Reading mutations in a minibinder for a DUF1187 family protein

The target, a DUF1187 family protein from Enterobacteriaceae: MPKYQINATIKKPGGGPVKWTHYSDFPMTAEECRKNFSKEKEAGKCFSVDVHISDFICKEIPPQNAGNTYG

The starting 91-residue binder: SNFLVLDYQVFPGEFEIDVEVRNVKNAEKTAERLREILKRYFPDADVEVKRYKKGGNYRIRAVVKSDGELDEEIVERVARKLFYELEEINQ

Co-folded model of the target and the binder:
Amino acid sequence: MPKYQINATIKKPGGGPVKWTHYSDFPMTAEECRKNFSKEKEAGKCFSVDVHISDFICKEIPPQNAGNTYG
Amino acid sequence: SNFLVLDYQVFPGEFEIDVEVRNVKNAEKTAERLREILKRYFPDADVEVKRYKKGGNYRIRAVVKSDGELDEEIVERVARKLFYELEEINQ
């Protein structure tokens, strides 16, 4: 089963850019990534945060187990 | 699959890893292995590992704090090793 690595730089208001890396069984688009970070909760309040995504990469990486190697 | 996600963020002098798994027994094994590997590769860093429930799943959060700058290339290599090793013990 393929595995995915996502790299992105996340910039939220009031903060500097933060490098983020994500590994899972599912690919992700830059829009999905931005939406995920845009949903913030503070002190029980839910609101949308204006998040900028840059240097976004989503790539397939090999699984470690012997049954699935470089594809 | 009992292994769901690993991600991390890099800050000045600190990086944070989150791992999500389905099974409480796997969460215990994952937290133990995560601490072991992080202490091996960052022996001079302060490593904290916590487990908690998240909506029927389990999340393990590790925070690695170093006095100096963390080398992003080393962090990436360790994180990828962790991803493969933790997937193996949860499968």

The binder's first strand lies alongside a target strand, with backbone hydrogen bonds from binder Leu6, Tyr8 and Val10 to target Tyr23, Thr21 and Lys19, respectively. The binder's second helix adds side-chain contacts, including salt bridges to target Lys19 and Lys3.

All structures and outcomes here are computed, and none has been checked by experiment. Each variant mutates the template, the best binder so far, which is replaced only when a variant improves on it.

Problem: Would you expect L6W/V10Y to help the binder engage the target?

Solution: No, it should hinder engagement greatly. Both mutations enlarge residues that pair with the target's backbone, and the variant has no reliable modelled placement. The bulky rings may crowd the paired strands, though neither can be blamed alone.

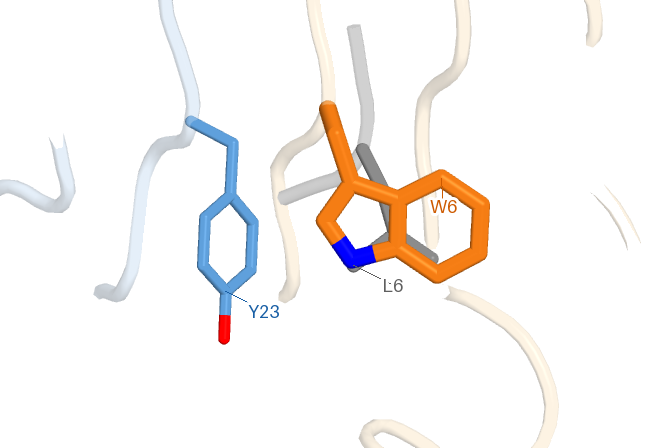
L6W beside target Tyr23, with the old side chain gray, the new one orange and target residues blue. Dashes in these pictures mark polar contacts in a single prediction; the text counts only contacts that most of the models share.

Problem: How does L6M/F83L alter the interaction?

Solution: The predicted interaction is enhanced, and this becomes the template. Met6 keeps leucine's backbone bond and contact with target Tyr23. In the helix, Leu83 also retains Tyr23 but trades target Lys3 and Ile61 for Met1 and Pro2. Binder Phe3, Tyr84 and Glu87 join it at the target's N-terminus, which may explain the gain.

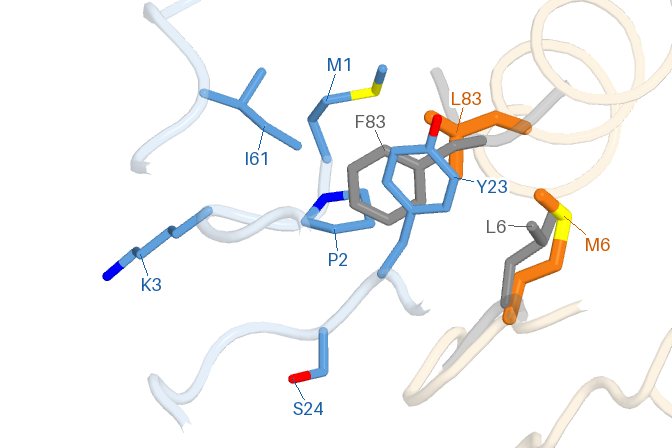
L6M/F83L with target Met1, Pro2, Lys3, Tyr23, Ser24 and Ile61.

Problem: Is there any binding penalty from M6W/Y8F?

Solution: Yes, a large predicted penalty. Binder Met6 and Tyr8 rest against target Tyr23 and Thr21, but the variant cannot be placed with confidence. Tryptophan at 6 is common to both setbacks so far, suggesting that it is too large.

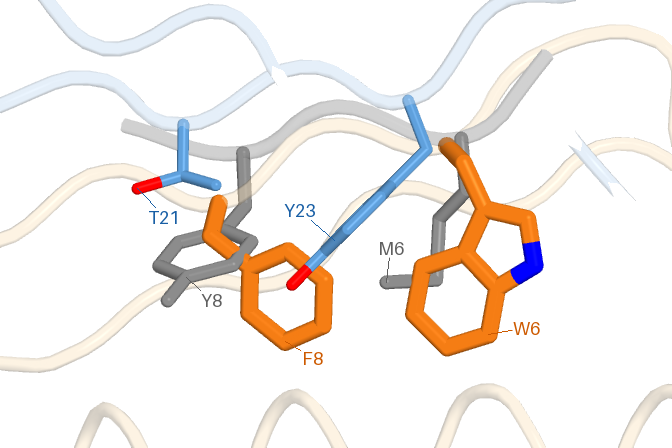
M6W/Y8F near target Thr21 and Tyr23.

Problem: Is Y8E bad news for binding?

Solution: Yes, predicted binding suffers severely, and no dependable arrangement of the complex emerges. Glutamate replaces the ring covering target Thr21 with a negative charge, which is probably costly to shield from water.

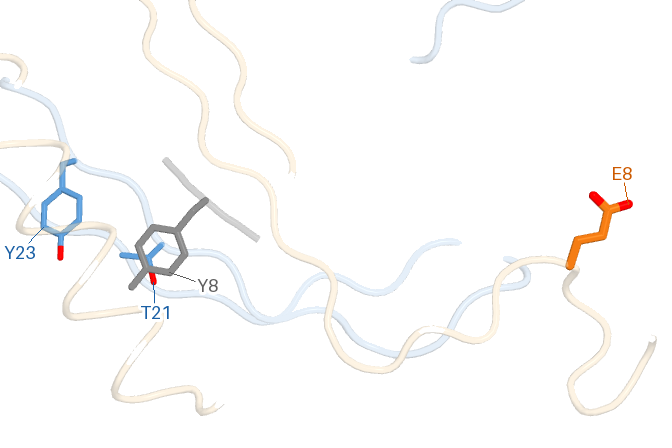
Y8E overlaid on the template's pose, with target Thr21 and Tyr23.

Problem: Does Y8N/Q9H strengthen binding?

Solution: No, predicted binding gets weaker. Binder Asn8 keeps the backbone bond to target Thr21 but no longer nestles against it. His9 touches target Val18 and Trp20, as glutamine did. The lost packing at 8 is a plausible cause, although the mutations are not separated.

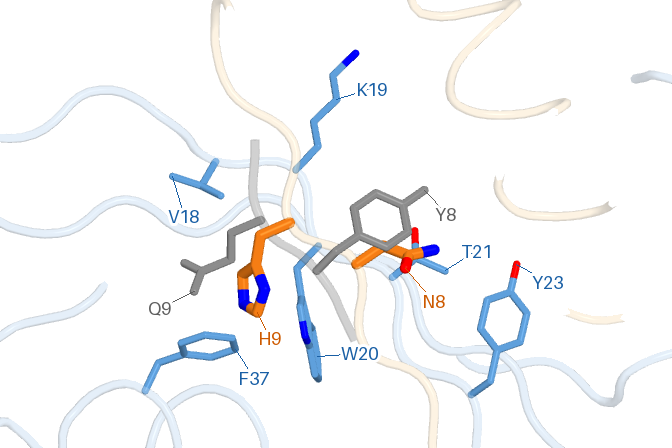
Y8N/Q9H with target Val18, Lys19, Trp20, Thr21, Tyr23 and Phe37.

Problem: Is it correct to say that Y8H outperforms the template?

Solution: Incorrect; it is predicted to underperform badly. Histidine preserves both the backbone bond and the packing with target Thr21, so the contacts do not explain the drop. Its smaller, more polar ring may suit this spot poorly.

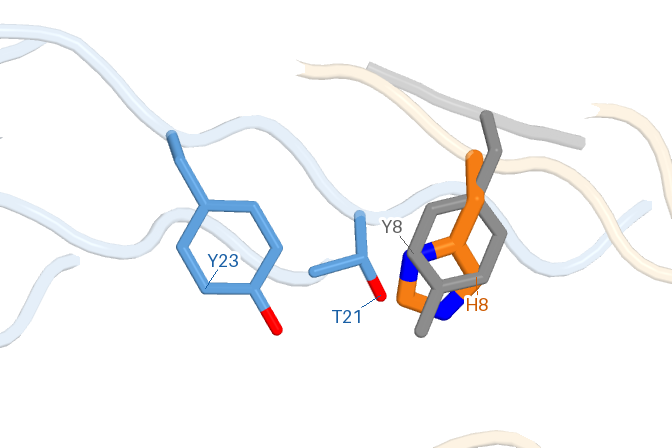
Y8H beside target Thr21 and Tyr23.

Problem: Would you expect L4W to help engagement?

Solution: No, it should hinder engagement. Binder Leu4 only grazes target Tyr23, Ser24 and Asp25. Tryptophan reaches target Pro2, but binder Phe3 loses its own contact there, so the new ring seems to displace a useful neighbor.

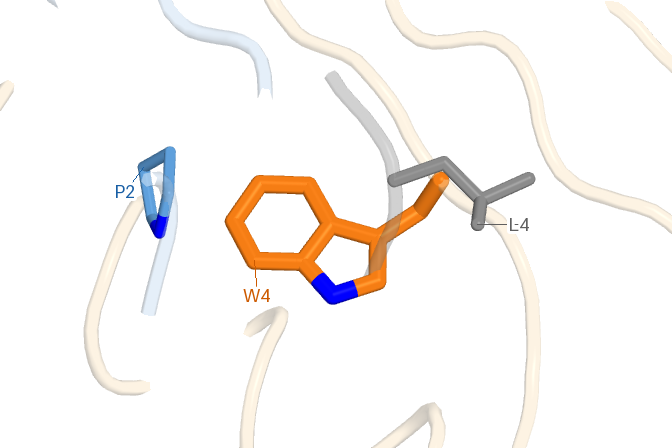
L4W beside target Pro2.

Problem: How does F3I/Q9N alter the interaction?

Solution: The predicted interaction is diminished. In the binder's opening loop, Ile3 only brushes target Pro2, where phenylalanine sat closely. The shorter Asn9 keeps target Val18 but loses Trp20, and binder Asp7 loses its hydrogen bond to target His22. Either mutation could contribute.

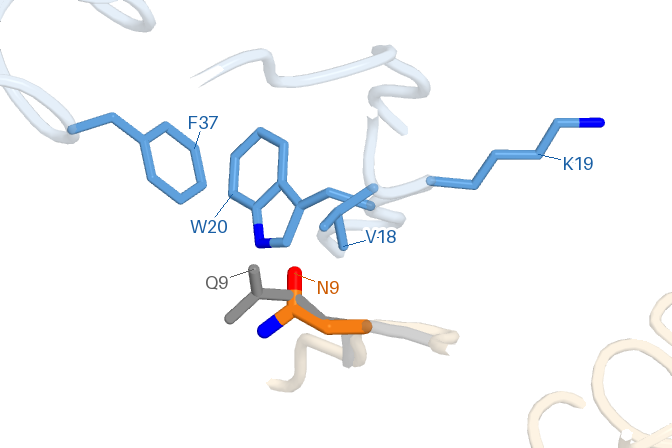
Q9N with target Val18, Lys19, Trp20 and Phe37.

Problem: Is there any binding penalty from L4V/L83A?

Solution: Yes, a heavy predicted penalty, with no trustworthy binding position. Binder Leu4 has little target contact, whereas Leu83 lies against target Met1, Pro2 and Tyr23. Shrinking it to alanine probably leaves a hydrophobic gap, though Val4 may share the blame.

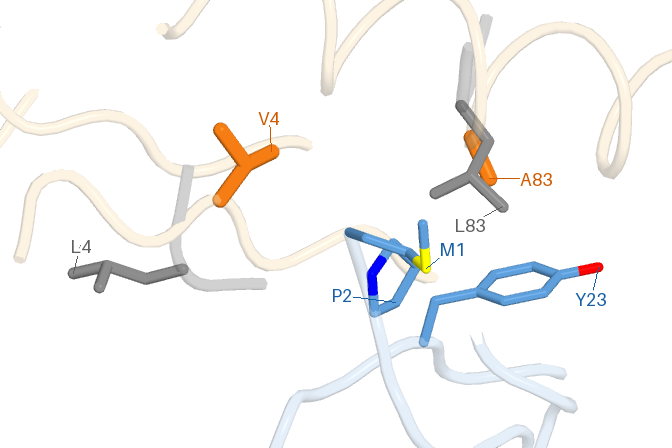
L4V/L83A near target Met1, Pro2 and Tyr23.

Problem: Is M6L/Y8F bad news for binding?

Solution: No, the prediction is neutral, and the template stays. Binder Leu6 keeps methionine's contacts, while Phe8 holds target Thr21 and also touches Tyr23. The tyrosine hydroxyl appears dispensable, which points further to Trp6 as the trouble in M6W/Y8F.

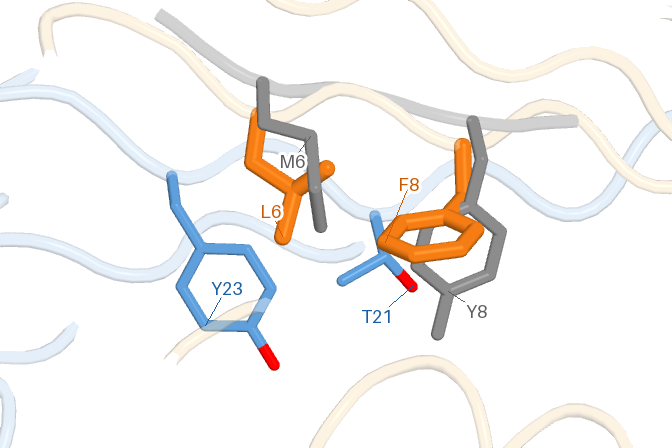
M6L/Y8F with target Thr21 and Tyr23.

Problem: Does Y8R strengthen binding?

Solution: No, predicted binding gets weaker. Arginine keeps tyrosine's contacts with target Thr21 and even adds a hydrogen bond to it. Together with glutamate and histidine, this suggests that position 8 values a nonpolar surface above extra polar bonding.

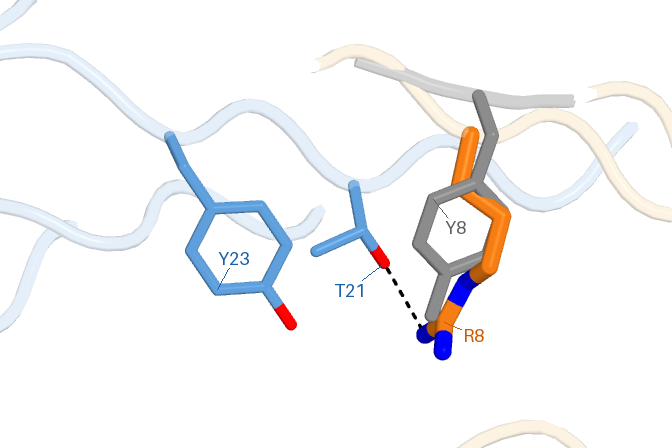
Y8R beside target Thr21 and Tyr23.

Problem: Is it correct to say that L4G/F11Q outperforms the template?

Solution: Incorrect; it is predicted to underperform. Binder Gly4 remains marginal to the interface and Gln11 still meets target Val18, so contacts reveal little. Glycine may loosen the strand, or glutamine may cover valine less well than phenylalanine does.

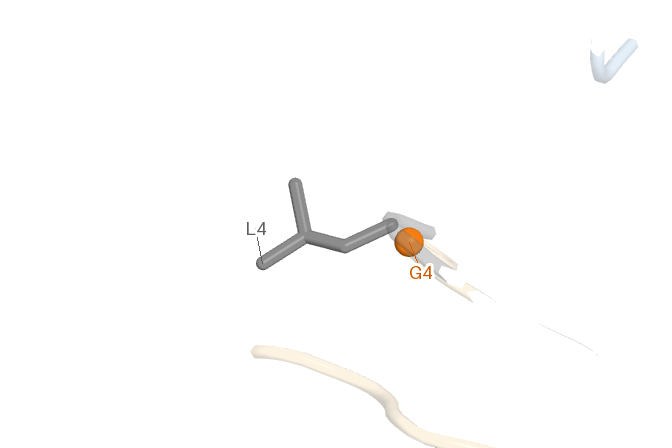
L4G, with no target residue close enough to be drawn.

Problem: Would you expect V5E/Q9M to help engagement?

Solution: Yes, it should help, and this becomes the template. Binder Glu5 settles against target His22 and Ser24, which valine only skims. Met9 keeps target Val18 and Trp20 and extends to Phe37. A flexible, nonpolar chain plausibly suits that hydrophobic cluster, but the credit cannot be divided between the mutations.

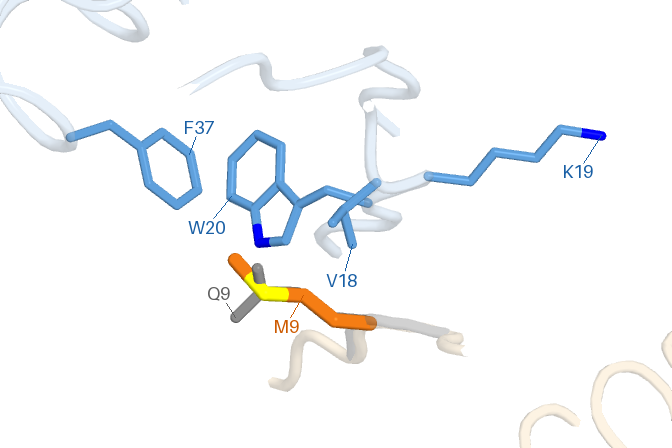
Q9M with target Val18, Lys19, Trp20 and Phe37.

Problem: How does Y58H alter the interaction?

Solution: The predicted interaction is essentially unaltered, and the template stays. Position 58 lies in the binder's fourth strand, where neither ring makes lasting contact with the target.

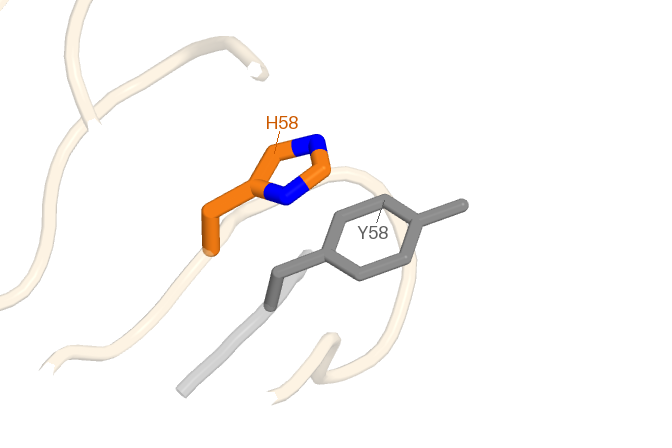
Y58H, with no target residue close enough to be drawn.

Problem: Is there any binding penalty from Y8L/Y84K?

Solution: Yes, a penalty is predicted. Binder Leu8 preserves the contacts with target Thr21, but Lys84 hardly reaches target Met1, which tyrosine lies against. Losing that aromatic cover may be the cost.

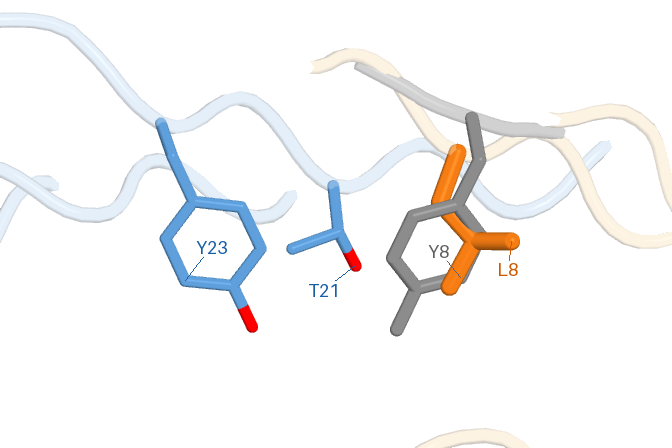
Y8L beside target Thr21 and Tyr23.

Problem: Is F3I/Y8L bad news for binding?

Solution: No, the prediction is neutral, and the template stays. Binder Ile3 now sits against target Pro2 and Leu8 holds Thr21, while gains and losses elsewhere seem to balance. Tolerance of this pair casts suspicion on Y84K and Q9N, their partners in earlier variants.

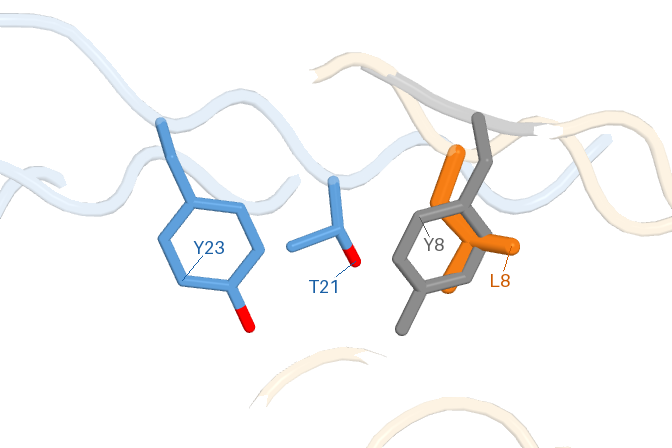
Y8L with target Thr21 and Tyr23.

Problem: Does E87F strengthen binding?

Solution: Yes, it strengthens predicted binding and becomes the template. Binder Glu87 touches target Met1 and hydrogen-bonds to its backbone. Phenylalanine gives up that bond but covers both Met1 and Pro2, whose nonpolar side chains probably suit a ring better than a charge.

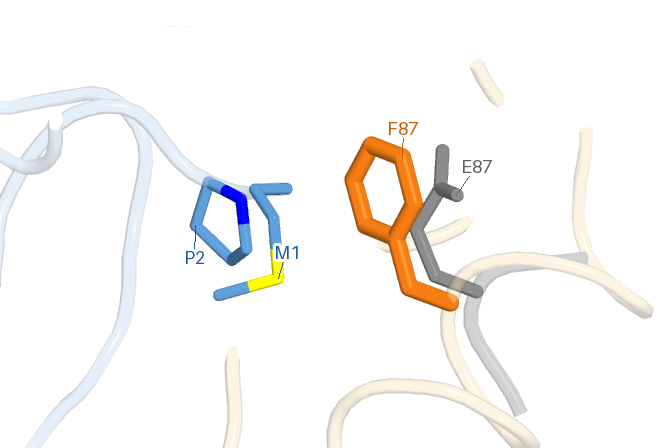
E87F beside target Met1 and Pro2.

The best design carries V5E/L6M/Q9M/F83L/E87F. Its interface is modelled with confidence, and it is predicted to bind far better than the starting design.

The final binder: SNFLEMDYMVFPGEFEIDVEVRNVKNAEKTAERLREILKRYFPDADVEVKRYKKGGNYRIRAVVKSDGELDEEIVERVARKLLYELFEINQ

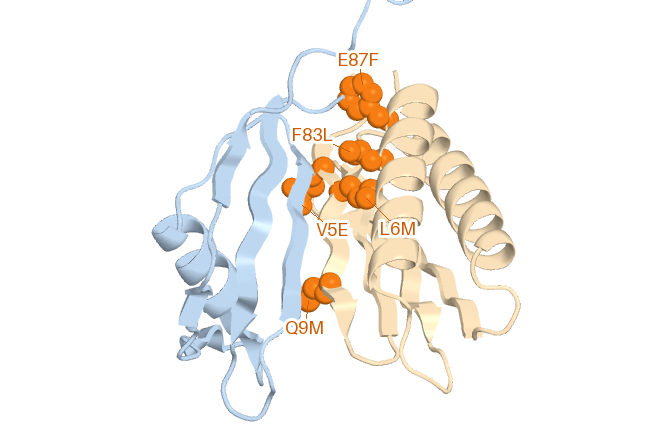
The whole final complex, with the target pale blue, the binder pale orange and side chains that differ from the start as orange spheres.

For this target, the predictions favor a binder strand whose positions 6, 8 and 10 pair with the backbone of target Tyr23, Thr21 and Lys19. Position 6 suits methionine or leucine. Position 8 suits tyrosine, with phenylalanine or leucine apparently tolerated. Met9, gained together with Glu5, reaches target Val18, Trp20 and Phe37, while binder Asp7 hydrogen-bonds to target His22 and binder Glu72 keeps its salt bridge to target Lys19.

The predictions also favor hydrophobic cover for target Met1 and Pro2, supplied by binder Phe3, Leu83, Tyr84 and Phe87. They disfavor charged or strongly polar residues at 8 and tryptophan at 4. On the less direct evidence of paired mutations, they also argue against tryptophan at 6, asparagine at 9, alanine at 83 and lysine at 84.